# Mutating a minibinder against a flavodoxin-like protein

The target is a bacterial flavodoxin-like domain-containing protein.

Target sequence: MLFTKKRKLQNPHILVAYFSRSGNTRRIAKAICRQTGGTLFEIQPRTPYPPSYEETVAKAREEIQRGYLPALKERAGGMKPYKTVFIGSPNWWGTLAPPAAAFLAEHGLAGRIVVPFCTYGGSGIEELCGTVARLCPQARVLSAFEAYGPKAKTGAVKRQTGKWLRRIGMIR

Starting binder sequence: MDPDDLDRRERRFLLRTAYRAGKEGPSRAAREIVRLIEHPDHDDDAVFREILRLARQLLDESGFEWFN

Folding the sequences together gives this model.
């Protein structure tokens, strides 16, 4: 027998849900899944954002100003097996992108651990974490991870992700 | 985007994002953004407009994006 399949680390109690426009947040989500064994779920709005960057910025601004929560393309299914839910988003206008906010509003997370992570251009995470807490009022929200989006694919960001996961008790 | 239409929260987001882009960039525009934001007058509307102008220049030069 010349081939041995490596068994992937799996933890059926961890969900890693994320929205990503440019792929930067997706890279962080994949790194979290690789290190925790969690299930990856991409959050997608039913109506995609426009391909134009400037139109996306303008649409996201309007949605955030209104508190608009777009319809999502798919649900993650039942939350019962998941004790920990990572929620990932780019930081748009200081907060969650609307699809990530919609995911939190649509899925019941009471009694669960919720762990935010984001990519950013330079803005702080305080308002983003406040939005998570408001949308998940009966969840335990842990310390968020943030990464500068253009550097999300670097080895440094992967190491920072691992340090953070150890710090919050999600890996050894 | 029109500076006159931005509220205080939106202005803060753009300033913080431009600052990081300036700290990461090697160009004259990037250095000037950092200088302007670190100055006590950075809240002045004319200074804010200049920061946005330089940030657009960075977008044209290096692919700087508000949403990353």
């Amino acid at each position: 027998m010349l081939f041995t399949k490596k068994r992937k680390l799996q933890n059926p109690h961890i969900l890693v849900a994320y929205f990503s426009r440019s792929g930067n947040t997706r890279r962080i989500a994949k790194a979290i899944c690789r290190q925790t064994g969690g299930t990856l779920f991409e959050i997608q709005p039913r109506t995609p954002y426009p391909p134009s960057y400037e139109e996306t910025v303008a649409k996201a601004r309007e949605e955030i100003q209104r508190g608009y929560l777009p319809a999502l393309k798919e649900r993650a299914g039942g939350m019962k097996p998941y004790k920990t839910v990572f929620i990932g988003s780019p930081n748009w206008w200081g907060t969650l992108a609307p699809p990530a906010a919609a995911f939190l509003a649509e899925h019941g997370l009471a009694g669960r651990i919720v762990v935010p992570f984001c990519t950013y251009g330079g803005s702080g995470i305080e308002e983003l974490c406040g939005t998570v807490a408001r949308l998940c009022p009966q969840a335990r929200v842990l310390s968020a991870f943030e990464a500068y989006g253009p550097k999300a694919k670097t080895g440094a960001v992967k190491r920072q992700t691992g340090k953070w996961l150890r710090r919050i008790g999600m890996i050894r | 985007m029109d500076p006159d239409d931005l509220d205080r929260r939106e202005r803060r987001f753009l300033l913080r994002t431009a600052y990081r882009a300036g700290k990461e960039g090697p160009s004259r525009a990037a250095r000037e953004i950092v200088r302007l934001i670190e100055h006590p007058d950075h809240d002045d509307d004319a200074v804010f407009r200049e920061i946005l102008r330089l940030a657009r220049q960075l977008l044209d030069e290096s692919g700087f994006e508000w949403f990353n």

All structures here are computed, and every verdict on whether binding rises, falls or holds is a prediction rather than a measurement.

## Step 1: R16D

Q: What is the expected affinity change when the starting binder receives the mutation R16D?

A: A large predicted increase. In the binder's first helix, R16 packs against target S123 and forms a salt bridge with target E126. Aspartate keeps only the packing. Binder F13 also loses touch with target G94, and binder R20 comes near the like-charged target K151. These contacts do not explain the gain. The variant becomes the incumbent, the best design so far.

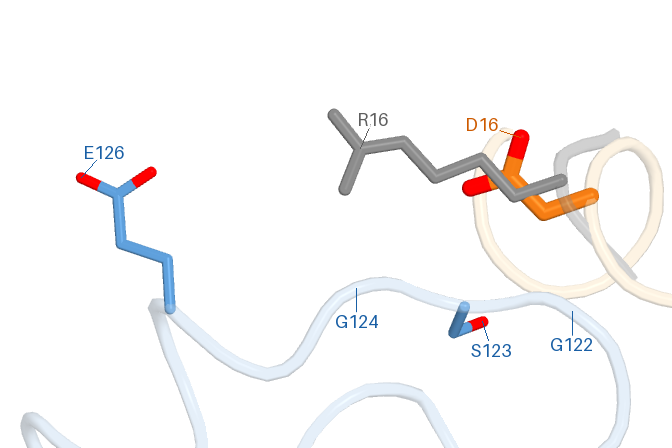
R16D beside target G122, S123, G124 and E126, with the old side chain gray, the new one orange and target residues blue. Only one of the repeated predictions is pictured each time, with dashes for its possible hydrogen bonds; the text goes by what most predictions agree on, which may be fewer bonds.

## Step 2: E65N

Q: Is the E65N variant predicted to bind better than the incumbent, worse, or the same?

A: Worse, so it is dropped. In the binder's C-terminal loop, either side chain at position 65 rests on target Y53, but the variant loses the backbone hydrogen bond from binder F67 to that tyrosine. The shorter, neutral asparagine may hold the loop less well.

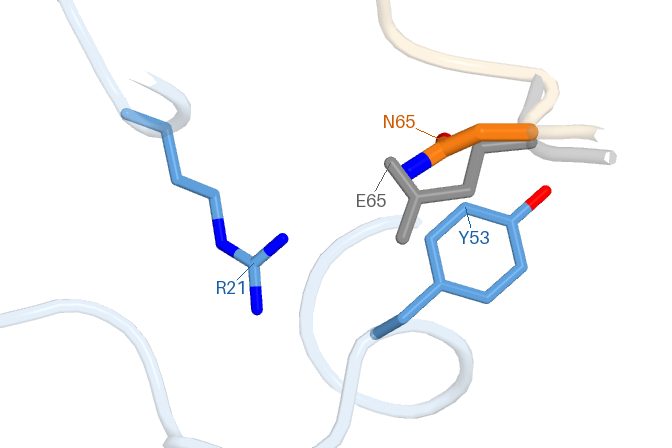
E65N with target R21 and Y53.

## Step 3: T17S

Q: What would you expect if T17S were applied to the incumbent?

A: Expect much weaker binding. T17, in the binder's first helix, packs on target G121, whereas serine only grazes G121, G122 and S123. Glycine leaves the backbone exposed, and threonine's extra methyl group probably fills the space above it. New packing between binder R9 and target E127 does not compensate, and T17 stays.

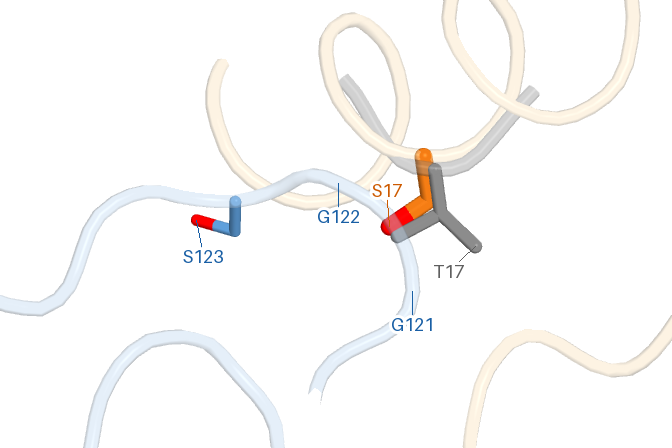
T17S with target G121, G122 and S123.

## Step 4: V47E

Q: I need a binder at least as good as the incumbent. Is V47E predicted to clear that bar?

A: No, it falls far short. V47 lies in the binder's third helix and makes no lasting contact with the target, yet the variant cannot be placed on the target with confidence. One possibility is that a charge in place of this hydrophobic residue upsets the binder's own fold. Valine is retained.

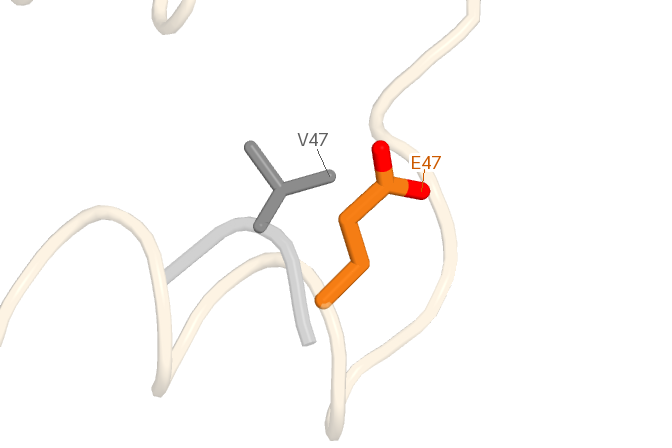
V47E laid onto the incumbent's pose, with no target residue close enough to draw.

## Step 5: W66I

Q: What is the net effect on predicted binding of the mutation W66I?

A: A large net loss. W66, in the binder's C-terminal loop, hydrogen-bonds through its backbone to target Y53. Isoleucine preserves that bond and adds packing on target V57 and W93, while binder L6 loses contact with W93. The new packing is no guide to the outcome here; the broad indole ring may support the loop in a way isoleucine cannot. W66 stays.

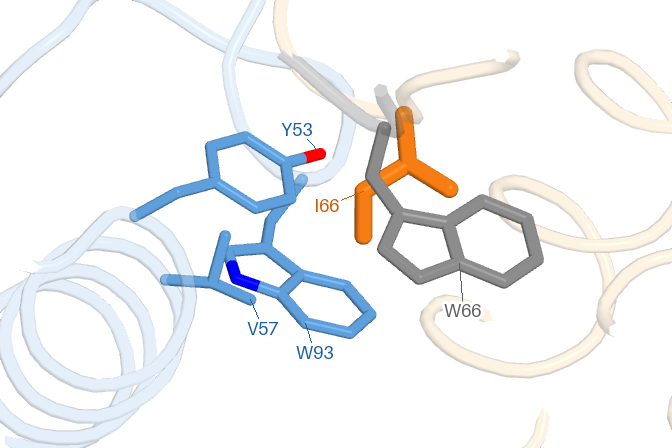
W66I with target Y53, V57 and W93.

## Step 6: L59R

Q: Before I put L59R on the order sheet, is it expected to hurt binding?

A: No, it is predicted to help. L59, in the binder's third helix, has no steady hold on the target. The longer, positive arginine reaches target Y53 and forms a salt bridge with target E54, and binder W66 now packs on Y53 too. Extending the interface to this acidic residue plausibly explains the gain. The new incumbent carries both R16D and L59R.

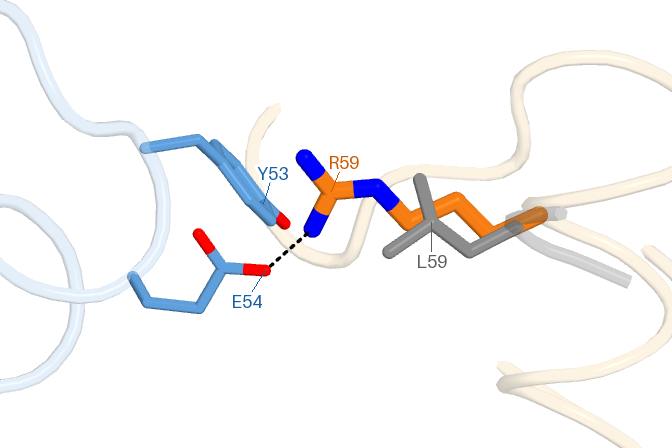
L59R with target Y53 and E54.

## Step 7: W66L

Q: What is the expected affinity change for the W66L variant?

A: A large predicted decrease. Leucine keeps the binder's backbone hydrogen bond to target Y53 but gives up the packing that W66 now makes there. Isoleucine fared badly even before that packing appeared, so hydrophobicity alone seems insufficient, and tryptophan's size or flat shape probably matters. The mutation is discarded.

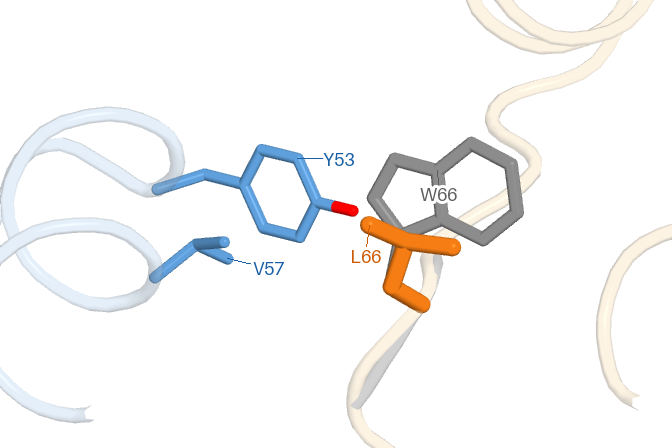
W66L with target Y53 and V57.

## Step 8: N68Q

Q: Does the N68Q variant come out better, worse, or the same in predicted binding?

A: About the same. N68, the binder's last residue, makes backbone hydrogen bonds to target N24 and T119 and packs on G121 and P150. Glutamine keeps all of these and also touches target Y120. The site appears to have room for a slightly longer neutral amide, but with no clear gain the incumbent keeps N68.

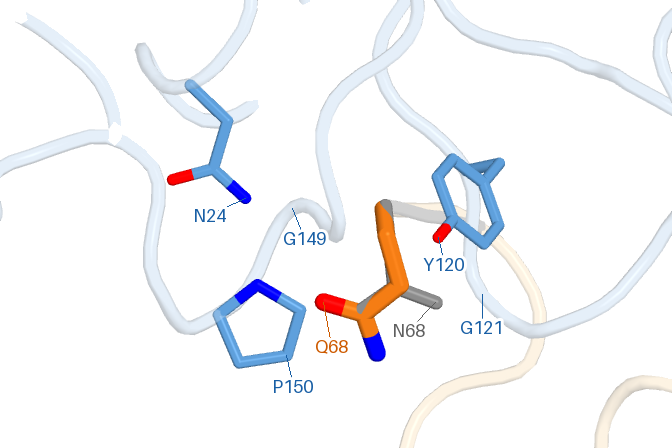
N68Q with target N24, Y120, G121, G149 and P150.

## Step 9: D16S

Q: What would you expect from applying D16S to the binder?

A: Expect roughly unchanged binding. D16 packs on target S123, while serine packs on G122 and hydrogen-bonds to S123, including its backbone. Since a neutral residue does about as well, the gain in step 1 probably owes more to removing the long, positive arginine than to adding a negative charge. D16 remains.

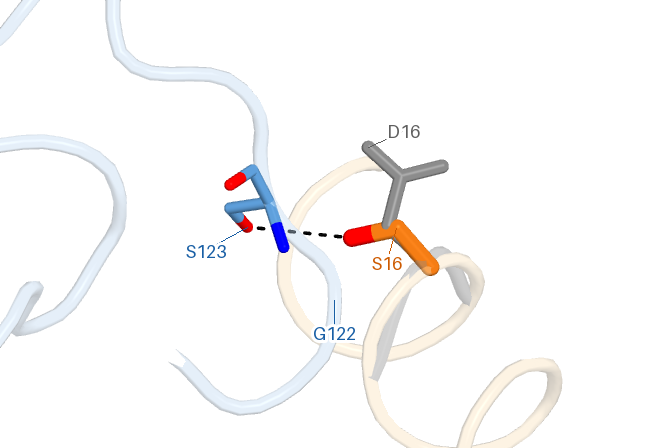
D16S with target G122 and S123.

## Step 10: A55L

Q: Is the A55L variant predicted to at least match the incumbent?

A: No, it falls well short. Neither residue at this position in the binder's third helix steadily touches the target, but the interface shifts. Binder T17 and N68 both lose their packing on target G121, and N68 loses its backbone hydrogen bond to target N24. Binder F13, F64 and F67 gain packing on target G94, P150 and Y53, respectively. The bulkier leucine may crowd the binder's interior and displace its binding surface. A55 is kept.

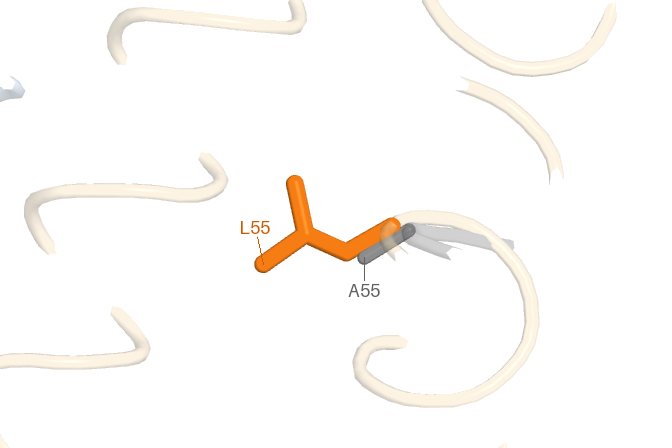
A55L, with no target residue close enough to draw.

## Step 11: F67H

Q: What is the net effect on predicted binding when the incumbent receives F67H?

A: A large net loss. F67, in the binder's C-terminal loop, nestles among target T56, V57, A60, W92 and W93, and its backbone hydrogen-bonds to target Y53. With histidine, the prediction settles on no reliable binding mode. A smaller, polar ring is probably a poor fit for this mostly hydrophobic pocket, and F67 stays.

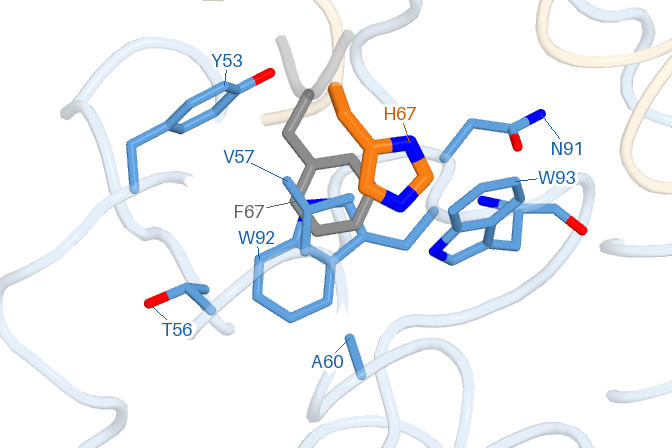
F67H laid onto the incumbent's pose, with target Y53, T56, V57, A60, N91, W92 and W93.

## Step 12: F13I

Q: Before I order F13I, is it expected to hurt binding?

A: Yes, predicted binding suffers. From the binder's first helix, F13 spans target W92, W93 and S123. Isoleucine reaches only W93, and binder R20 loses its packing on target G121 and G122. A short, branched side chain seems unable to cover the surface that the flat ring does. The incumbent stands.

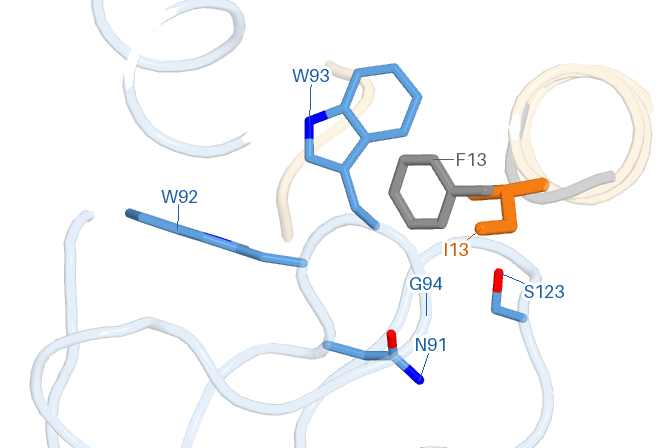
F13I with target N91, W92, W93, G94 and S123.

## Step 13: E10Y

Q: What is the expected affinity change for the E10Y variant?

A: A large predicted decrease. E10, in the binder's first helix, packs on target R61 and W93, forms a salt bridge with R61 and hydrogen-bonds to target Q65. Tyrosine keeps only the packing. Binder M1 and R9 also lose their contacts with W93, and binder D5 its backbone bond to R61. New contacts, including a salt bridge from binder D7 to R61, do not make up the loss. The carboxylate probably anchors this end of the helix, and E10 is retained.

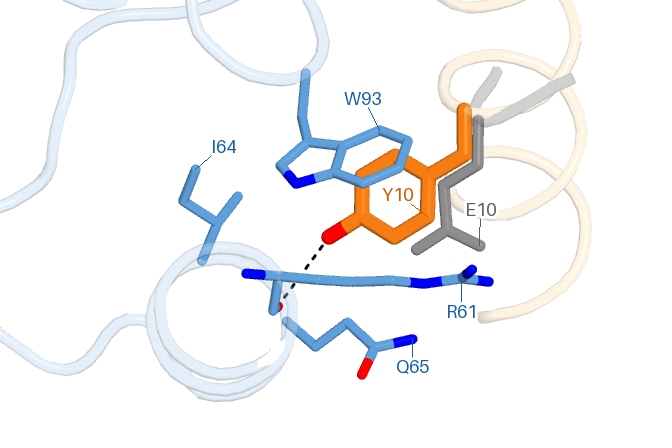
E10Y with target R61, I64, Q65 and W93.

## Step 14: N68E

Q: Is N68E predicted to be better than the incumbent, worse, or the same?

A: Worse. The binder's last residue loses its backbone hydrogen bonds to target N24 and T119 and trades packing on G121 and P150 for P90, T119, Y120 and G149. Binder F67 gains a backbone bond to target R21. Because the similarly sized glutamine was tolerated, the negative charge is the likelier cause than the length. N68 stays.

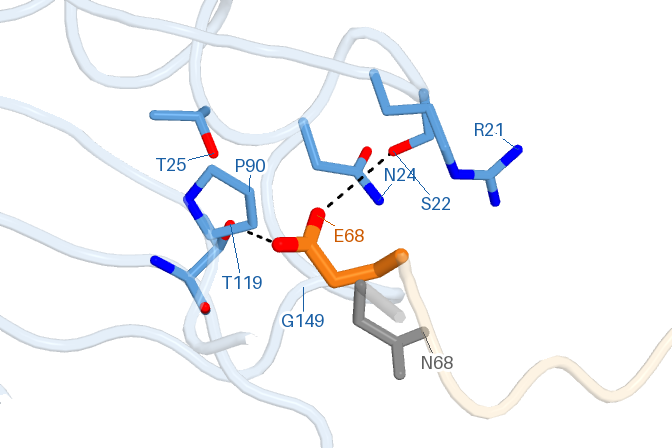
N68E with target R21, S22, N24, T25, P90, T119 and G149.

## Step 15: H39S

Q: What would you expect if H39S were applied to the incumbent?

A: Expect little change in binding. Position 39 sits in a binder loop, where neither histidine nor serine makes steady contact with the target. Swapping one polar residue for another here probably disturbs little, and the mutation is not carried forward.

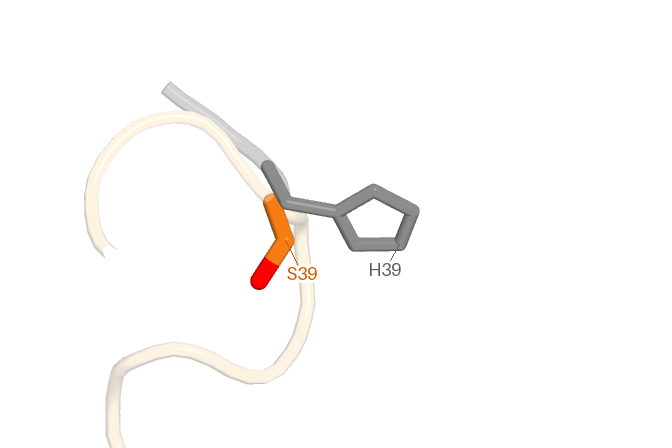
H39S, with no target residue near enough to draw.

## Step 16: F13H

Q: I need at least the incumbent's predicted binding. Does F13H clear that bar?

A: No, it misses by a wide margin. Histidine hydrogen-bonds to target S123 and to the backbone of W93 and G94, and packs on the latter two. However, F13's packing on W92 and S123 disappears, and binder R20 loses target G122. Both replacements at position 13 give up W92, which suggests that a broad nonpolar ring is worth more here than added hydrogen bonds. F13 is kept.

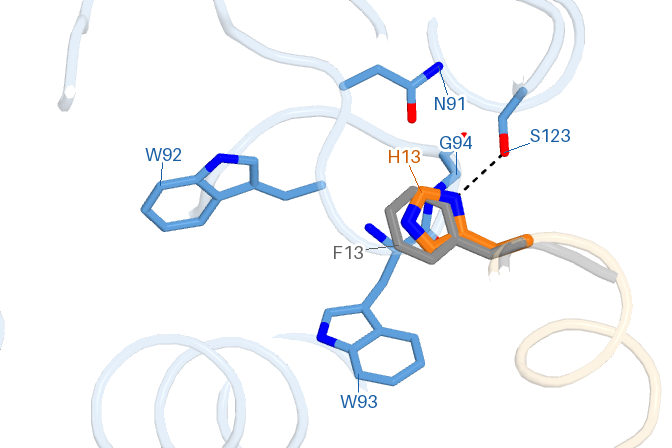
F13H with target N91, W92, W93, G94 and S123.

## What this target wants from a binder

The best design is the step 6 variant, carrying R16D and L59R. It is predicted to bind far better than the starting binder, with a confidently modelled interface.

Final binder sequence: MDPDDLDRRERRFLLDTAYRAGKEGPSRAAREIVRLIEHPDHDDDAVFREILRLARQLRDESGFEWFN

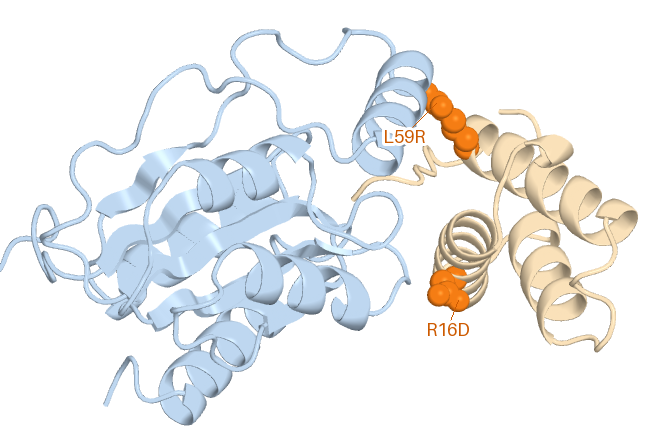
The final complex, with the target pale blue, the binder pale orange and the side chains that differ from the start as orange spheres.

The predictions favor large aromatic side chains at three binder positions: F13 and F67 against target W92 and W93, and W66 beside target Y53. Around them, they favor binder E10 paired with target R61 and Q65, R59 paired with target E54, T17 against target G121, and glutamate over asparagine at 65. Position 16 does best with a small polar residue, aspartate or serine. Position 68 suits a neutral amide, with its backbone bonded to target N24 and T119. Binder R9, R20 and E24 also contact the target, at E127, Y120 and K151 among others, but go untested.

The predictions disfavor histidine or aliphatic replacements wherever they are tried at the aromatic positions, along with tyrosine at 10, arginine at 16, serine at 17 and glutamate at 68. They also warn against a charge at 47 or added bulk at 55, although neither original residue steadily touches the target.